User: What is the target, and where does the antibody sit?

Advisor: It is a fungal protein from leotiomyceta, annotated as a hypervirulence-associated TUDOR domain-containing protein. The site spans the strands and loops around Arg23 to His30 and Gln59 to Thr70. Structures and effects here are all computed by comparing predicted interfaces, not measured.

User: Here is the target: MPKHTIQDKMDQPIQEGDYAFTRVRGGSHHGKVQKIVTDEEEAEQEDVKNPPKVIYSDQHGHQVARNPETLEKTQPEE

And the starting antibody Fv: VH: EVKLEESGGGLVQPGGSMKLSCVASGFTFDDVYMNWVRQSPEKGLDWVAEIKAKGEGGVTHYAESVKGRFTISRDDSKNSVYLQMNNLRPEDTGIYYCTPINEYIQYWGQGTLVTVSA VL: DVVMTQTPLSLPVSLGDQASISCRSSQSLLNEDGDNLLHWFLQKPGQSPKLLIYKASDRFSGVPERFSGSGSGTDFTLKISRVEAEDLGVYFCSQLLGSTITFGGGTKLEIK

Predicted complex (target, then binder):
Amino acid sequence: MPKHTIQDKMDQPIQEGDYAFTRVRGGSHHGKVQKIVTDEEEAEQEDVKNPPKVIYSDQHGHQVARNPETLEKTQPEE
Amino acid sequence: EVKLEESGGGLVQPGGSMKLSCVASGFTFDDVYMNWVRQSPEKGLDWVAEIKAKGEGGVTHYAESVKGRFTISRDDSKNSVYLQMNNLRPEDTGIYYCTPINEYIQYWGQGTLVTVSA
Amino acid sequence: DVVMTQTPLSLPVSLGDQASISCRSSQSLLNEDGDNLLHWFLQKPGQSPKLLIYKASDRFSGVPERFSGSGSGTDFTLKISRVEAEDLGVYFCSQLLGSTITFGGGTKLEIK
Repeated sequence: MPKHTIQDKMDQPIQEGDYAFTRVRGGSHHGKVQKIVTDEEEAEQEDVKNPPKVIYSDQHGHQVARNPETLEKTQPEE
Repeated sequence: EVKLEESGGGLVQPGGSMKLSCVASGFTFDDVYMNWVRQSPEKGLDWVAEIKAKGEGGVTHYAESVKGRFTISRDDSKNSVYLQMNNLRPEDTGIYYCTPINEYIQYWGQGTLVTVSA
Repeated sequence: DVVMTQTPLSLPVSLGDQASISCRSSQSLLNEDGDNLLHWFLQKPGQSPKLLIYKASDRFSGVPERFSGSGSGTDFTLKISRVEAEDLGVYFCSQLLGSTITFGGGTKLEIK
């Protein structure tokens, strides 16, 4: 069993290649998880703060970095 | 290039009605929330209404000062957002902007002037 | 509603000076991800507003490096390291965390 499983807001495991959705004031963002950052060295490399972070590119091309517990794992749009 | 073109403003008497239109281009319209924001010398910038994307139910939200009098709507096939304004008051006077605002963007058009005066 | 208090109301400068504009919110603007949901934008005379800084510190596309944003929580600052004539106009902050979008009252940057 993984010692340090990254989970979404519904306690589902999340990994690179999964689809993520986040709703914030003024809009929603969704996209395919590109990277999960779990330590400070990775965070500095990705120019994000306070790991862990889940990084995806949203439907408008913006790089989005979210705490795992604030996002929702979803199915791909077809 | 993002473009927003507001229209439909003009002079109207208190108690009257007016419908504003906005046509957008340069971004994917149908999954973006749209807002109306007004600007006056007396009150500054004042958010009026929001409409969410149709895929999220097209839910609307209004400033308390306009609730029950104004209705925001959208037509994604025309990349357009509208503001129906009823029972207008002098304090509704201002330049009205339609604007997509989220954590990464904030775009504005030239605005359309609404003047409510006897 | 989140109240945004912006100071100063007017900021006279000479070209080449550094300018500093403050925005304070009645509530923290940090979201669950640690992002500050505060934007800075400029309205030049006779023009519509244009975004400068999003999420308190990130420059929007095409914005010169002399513009920088800082701060967190309730206190935010926009700095212009060397004011140019094209920078003149009214600067606003806005917040997107609350149930409504609210704006600062503006700071007019003008020549002394």

Advisor: Numbering is sequential along each chain. Antibody residues are marked heavy or light; all others are the target's. Each step is compared with the parent sequence, the best design so far.

User: The first mutation is heavy asparagine 102 to histidine, where the asparagine rests against Gly26. True or false: the variant is predicted to bind less tightly.

Advisor: False; predicted binding is roughly equal, so the parent sequence stays. Histidine keeps Gly26 and hydrogen-bonds to His29, suggesting that another polar residue fits here.

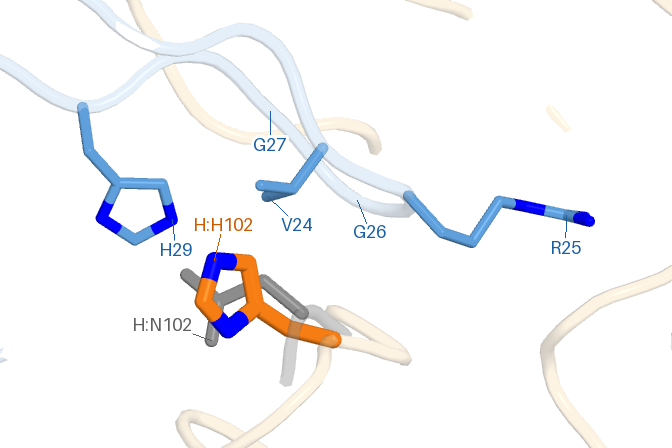
Heavy asparagine 102 to histidine near Gly26 and His29, with the old side chain gray, the new orange and the target blue. These views use one predicted model apiece and draw its polar contacts as dashes; a bond that most other predictions lack is treated as absent in the text.

User: Heavy Tyr33 lies against Gly26 and Gly27, and heavy Tyr104 against His29, His62 and Val64. True or false: heavy tyrosine 33 to aspartate with tyrosine 104 to glutamate would cost predicted binding.

Advisor: True, much is lost, and no reliable pose emerges. Acids probably cannot replace the rings' broad packing, though either mutation could be responsible.

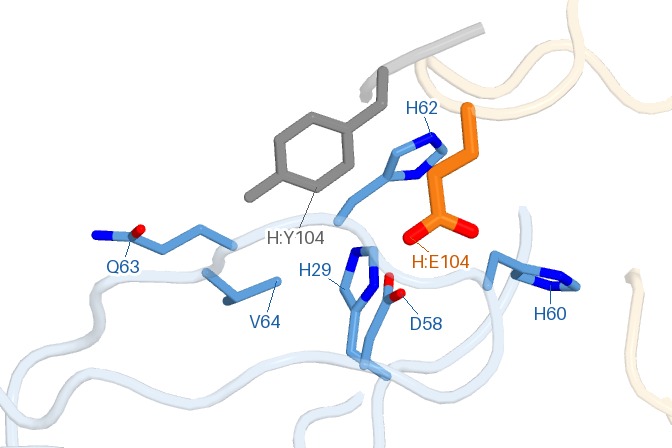
Heavy tyrosine 104 to glutamate near His29, His62 and Val64.

User: What's the likely effect of heavy isoleucine 101 to arginine? The isoleucine only grazes Gly26.

Advisor: Likely a large loss in binding, with no dependable pose. A long, positive side chain may disturb the loop or repel nearby Arg25.

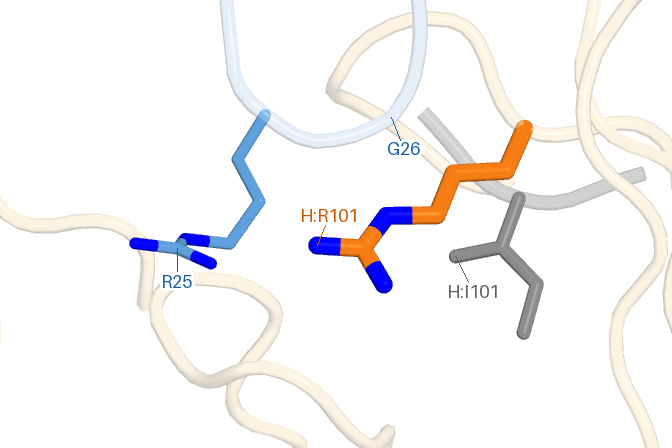
Heavy isoleucine 101 to arginine near Arg25 and Gly26.

User: Heavy Asn102 touches Gly26, heavy Ile105 touches His62, and light Asp58 has no lasting contact. How do heavy asparagine 102 to aspartate, heavy isoleucine 105 to alanine and light aspartate 58 to tyrosine together change affinity?

Advisor: They probably raise it, and this becomes the parent sequence. Heavy Asp102 hydrogen-bonds to His29, heavy Ala105 still meets His62, and light Tyr58 lies against Val48 and hydrogen-bonds to the Lys49 backbone. The wider footprint may help, but the credit cannot be divided.

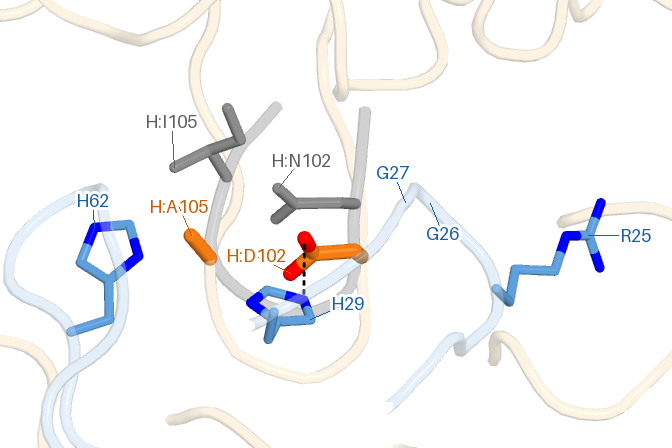
Heavy asparagine 102 to aspartate and isoleucine 105 to alanine near Gly26, His29 and His62.

User: Light Thr100 just brushes Arg25. True or false: light threonine 100 to aspartate is predicted to bind less tightly.

Advisor: False; it is predicted to bind more tightly and is carried forward. The aspartate makes no stable contact, but heavy Glu103 gains a backbone hydrogen bond with Arg25. Extra negative charge may suit this basic patch.

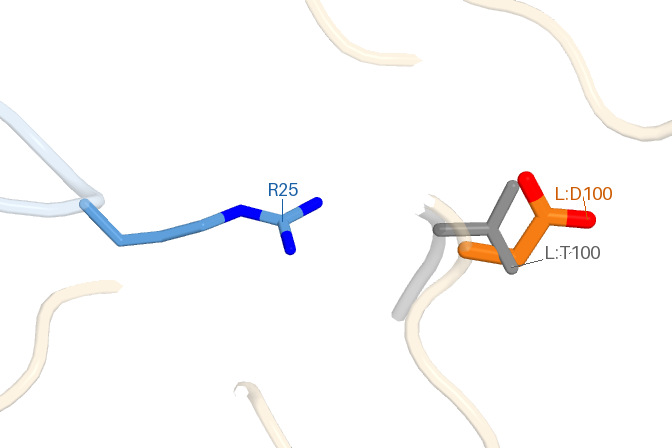
Light threonine 100 to aspartate near Arg25.

User: Heavy Tyr104 contacts His29 and Val64 and hydrogen-bonds to the Ala65 backbone; the light Gly98 backbone bonds to Arg25. True or false: heavy tyrosine 104 to phenylalanine with light glycine 98 to glutamine would cost predicted binding.

Advisor: True, binding is lost in the model. Phenylalanine still packs but lacks the hydroxyl for Ala65, and glutamine hardly reaches Arg25. Either missing bond could matter.

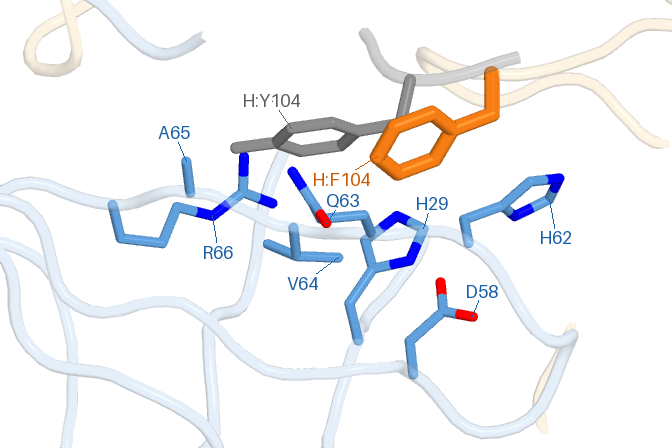
Heavy tyrosine 104 to phenylalanine near His29, Val64 and Ala65.

User: Heavy Tyr33 now covers Arg25 to Gly27 and shares a backbone hydrogen bond with Gly26. What's the likely effect of heavy tyrosine 33 to serine?

Advisor: Likely a large loss. Serine keeps the backbone bond but touches only Gly26. Glycines leave the target's backbone exposed, and a flat ring probably covers it best.

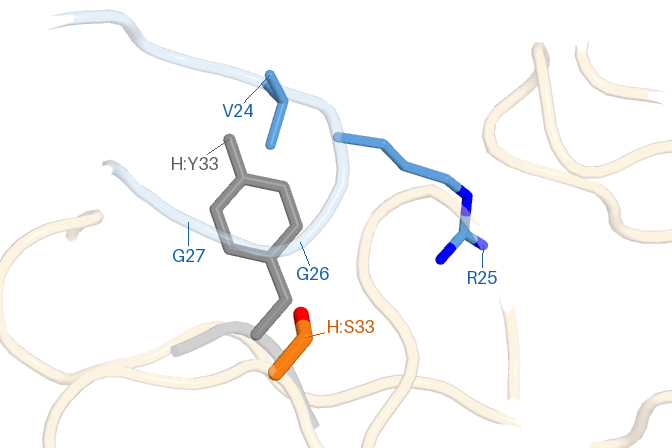
Heavy tyrosine 33 to serine near Arg25, Gly26 and Gly27.

User: Heavy Glu56 forms a salt bridge with Arg23, while light Asn36 makes no regular contact. How does heavy glutamate 56 to aspartate with light asparagine 36 to serine change affinity?

Advisor: It probably raises it, giving a new parent sequence. The salt bridge persists and the serine stays clear of the target. Light Asp35 gains a hydrogen bond to Asn50 while light Asp33 loses one to Lys53, so the contacts offer no clear explanation.

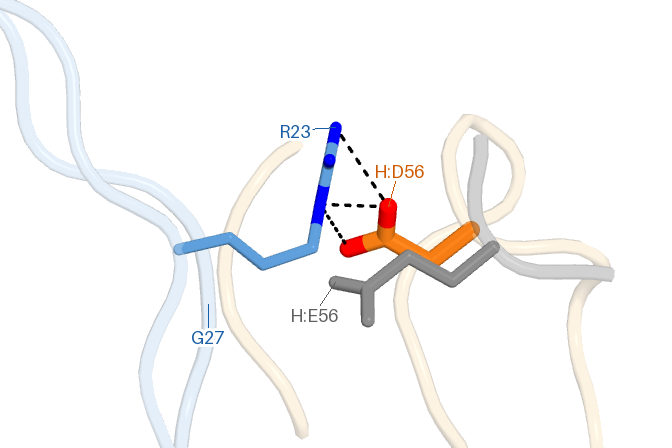
Heavy glutamate 56 to aspartate near Arg23 and Gly27.

User: Heavy Tyr33 sits on Gly26 and Gly27, and light Gly98 bonds to Arg25. True or false: heavy tyrosine 33 to valine with light glycine 98 to threonine is predicted to bind less tightly.

Advisor: True, predicted binding is weaker. Valine misses Gly27, and threonine loses the Arg25 bond, as glutamine did. Glycine may let that backbone approach closely, though neither replacement is tested alone.

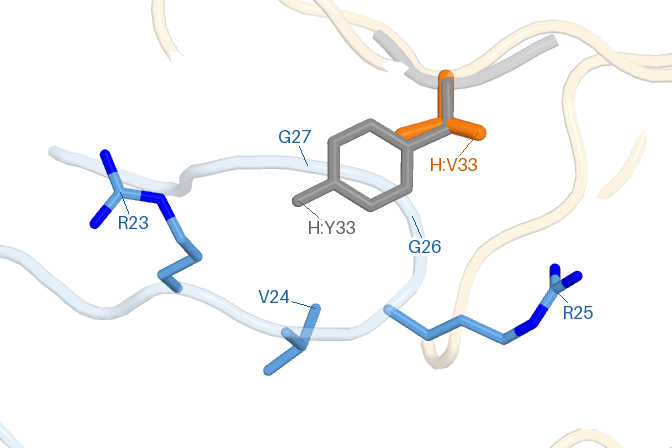
Heavy tyrosine 33 to valine near Gly26 and Gly27.

User: Heavy Tyr33 covers those glycines, heavy Ala105 meets His62, and the light Leu96 backbone bonds to Arg25. True or false: heavy tyrosine 33 to glycine, heavy alanine 105 to arginine and light leucine 96 to glutamate would cost predicted binding.

Advisor: True, the predicted loss is large, and the pose is uncertain. Removing the ring or burying new charges could be the cause.

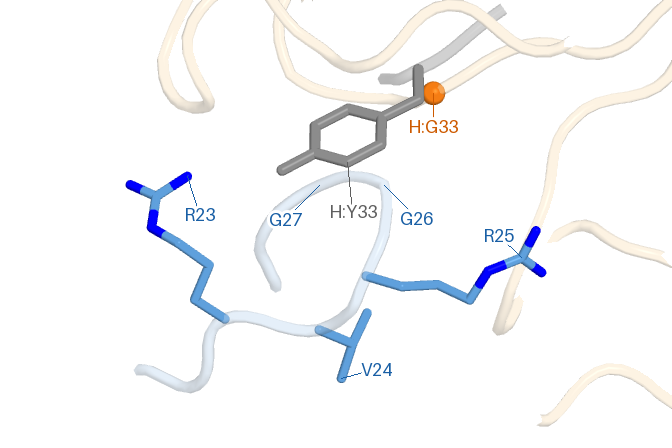
Heavy tyrosine 33 to glycine near Arg25, Gly26 and Gly27.

User: What's the likely effect of heavy tyrosine 33 to glycine alone, taking the ring off Gly26 and Gly27?

Advisor: Likely a large loss, again without a trustworthy pose. This mutation suffices to explain the previous step, so its companions remain unjudged.

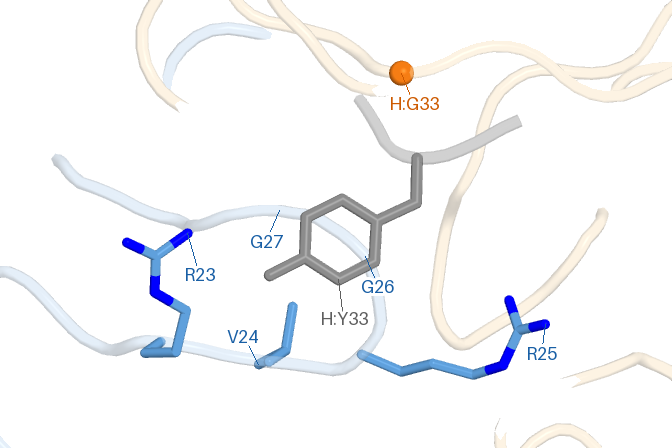
Heavy tyrosine 33 to glycine on its own, near Gly26 and Gly27.

User: Heavy Asp102 touches Gly26 and hydrogen-bonds to His29. How does heavy aspartate 102 to valine change affinity?

Advisor: It probably lowers it sharply. Valine only skims the site, and heavy Tyr104 loses His29 and Val64. Since asparagine, histidine and aspartate all fit, the position seems to need polarity.

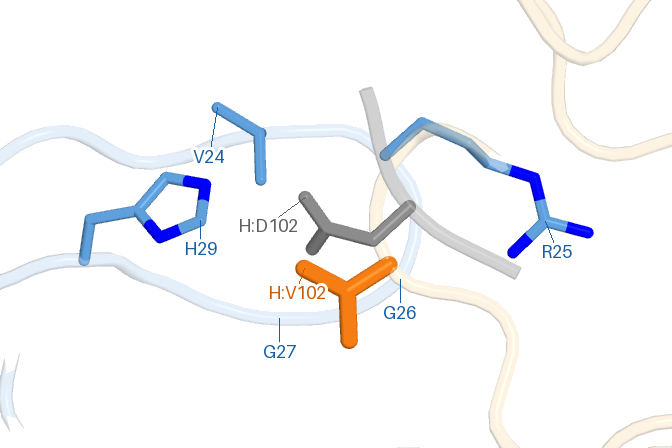
Heavy aspartate 102 to valine near Gly26 and His29.

User: Heavy Tyr33 rests on Gly26 and Gly27; heavy Tyr107 packs and hydrogen-bonds with His62. True or false: heavy tyrosine 33 to leucine with tyrosine 107 to histidine is predicted to bind less tightly.

Advisor: True, far less tightly in the model. Leucine reaches Arg25 and Gly26 but not Gly27, and histidine scarcely meets His62. Both may be too short.

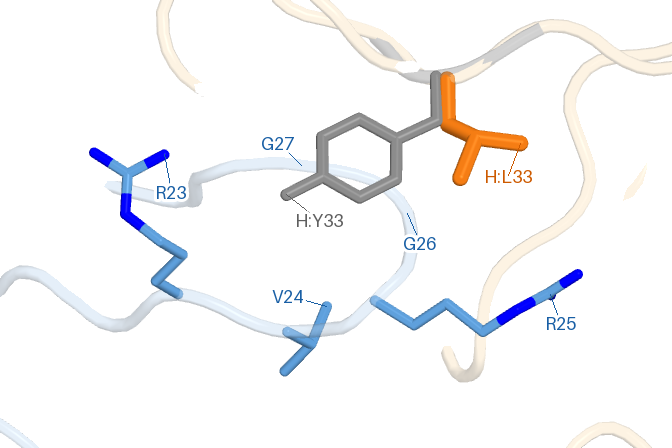
Heavy tyrosine 33 to leucine near Arg25, Gly26 and Gly27.

User: Heavy Glu103 contacts Val24 and Arg25 and forms a salt bridge with Arg66, heavy Tyr107 holds His62, and light Tyr54 grazes Gln63. True or false: heavy glutamate 103 to arginine, heavy tyrosine 107 to arginine and light tyrosine 54 to phenylalanine would cost predicted binding.

Advisor: True, predicted binding falls steeply, and no convincing pose remains. Reversing the charge facing Arg66 is a plausible cause, but is not isolated.

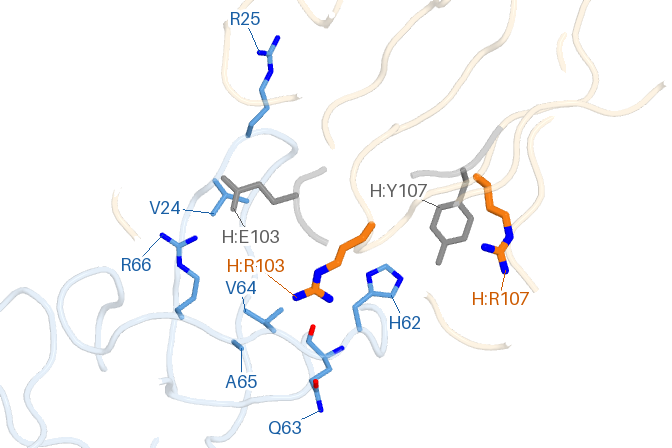
Heavy glutamate 103 and tyrosine 107 to arginine, laid onto the parent sequence's pose near Arg25, His62 and Arg66.

User: The light Ser99 backbone hydrogen-bonds to Arg25. What's the likely effect of light serine 99 to threonine?

Advisor: Likely no real change, so the parent sequence stays. The bond survives, presumably because it does not use the side chain.

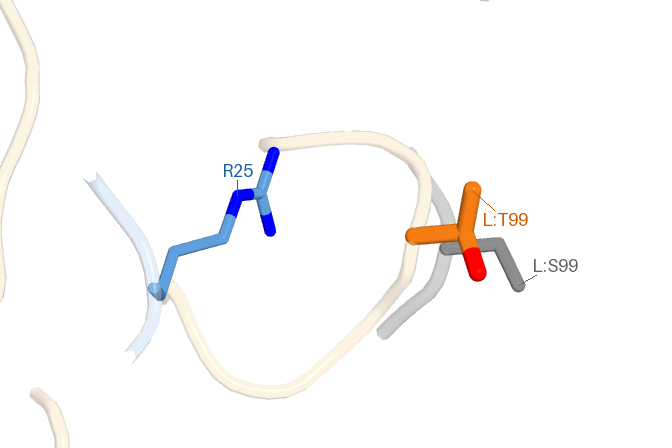
Light serine 99 to threonine near Arg25.

User: Heavy Ile101 brushes Arg25 and Gly26, and heavy Gln106 has no consistent contact. How does heavy isoleucine 101 to leucine with glutamine 106 to alanine change affinity?

Advisor: It probably raises it, and both mutations are kept. Their contacts are unchanged, so any benefit may come from the loop's shape.

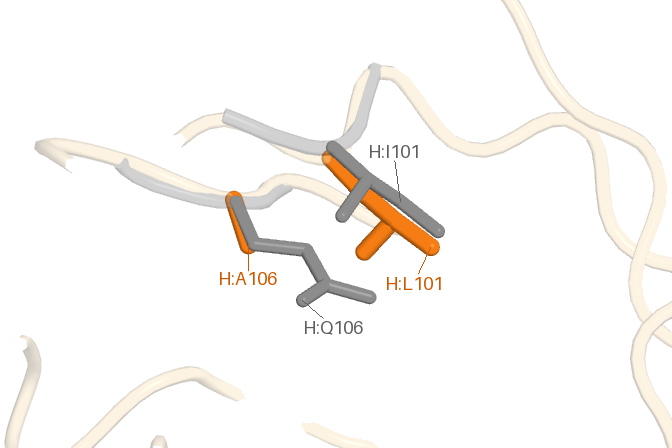
Heavy isoleucine 101 to leucine and glutamine 106 to alanine, with no target residue close enough to draw.

User: Which design is best overall?

Advisor: That last variant, predicted to bind far better than the start, with a confidently modelled interface: VH: EVKLEESGGGLVQPGGSMKLSCVASGFTFDDVYMNWVRQSPEKGLDWVAEIKAKGDGGVTHYAESVKGRFTISRDDSKNSVYLQMNNLRPEDTGIYYCTPLDEYAAYWGQGTLVTVSA VL: DVVMTQTPLSLPVSLGDQASISCRSSQSLLNEDGDSLLHWFLQKPGQSPKLLIYKASYRFSGVPERFSGSGSGTDFTLKISRVEAEDLGVYFCSQLLGSDITFGGGTKLEIK

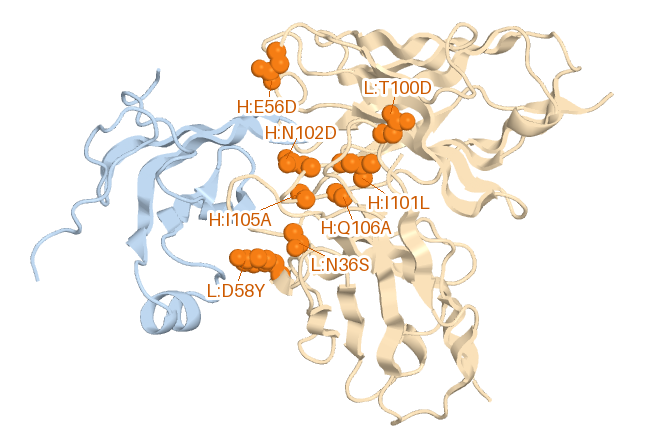
The final complex, with the target pale blue, the antibody pale orange and side chains that differ from the start as orange spheres.

User: What does this target want from a binder?

Advisor: The predictions favor acids facing its basic residues: heavy Asp56 at Arg23, heavy Glu50 at Arg25, heavy Glu103 with light Glu32 and Asp33 at Arg66, and light Asp35 at Lys53. They favor tyrosine at heavy 33 over Gly26 and Gly27, and a polar residue at heavy 102 beside His29. Tyrosines at heavy 104, heavy 107 and light 58, and glycine at light 98 beside Arg25, also look useful, though their evidence comes from combined mutations.

They argue against shrinking heavy Tyr33, placing valine at heavy 102, or adding arginine to that heavy loop, most clearly at position 101.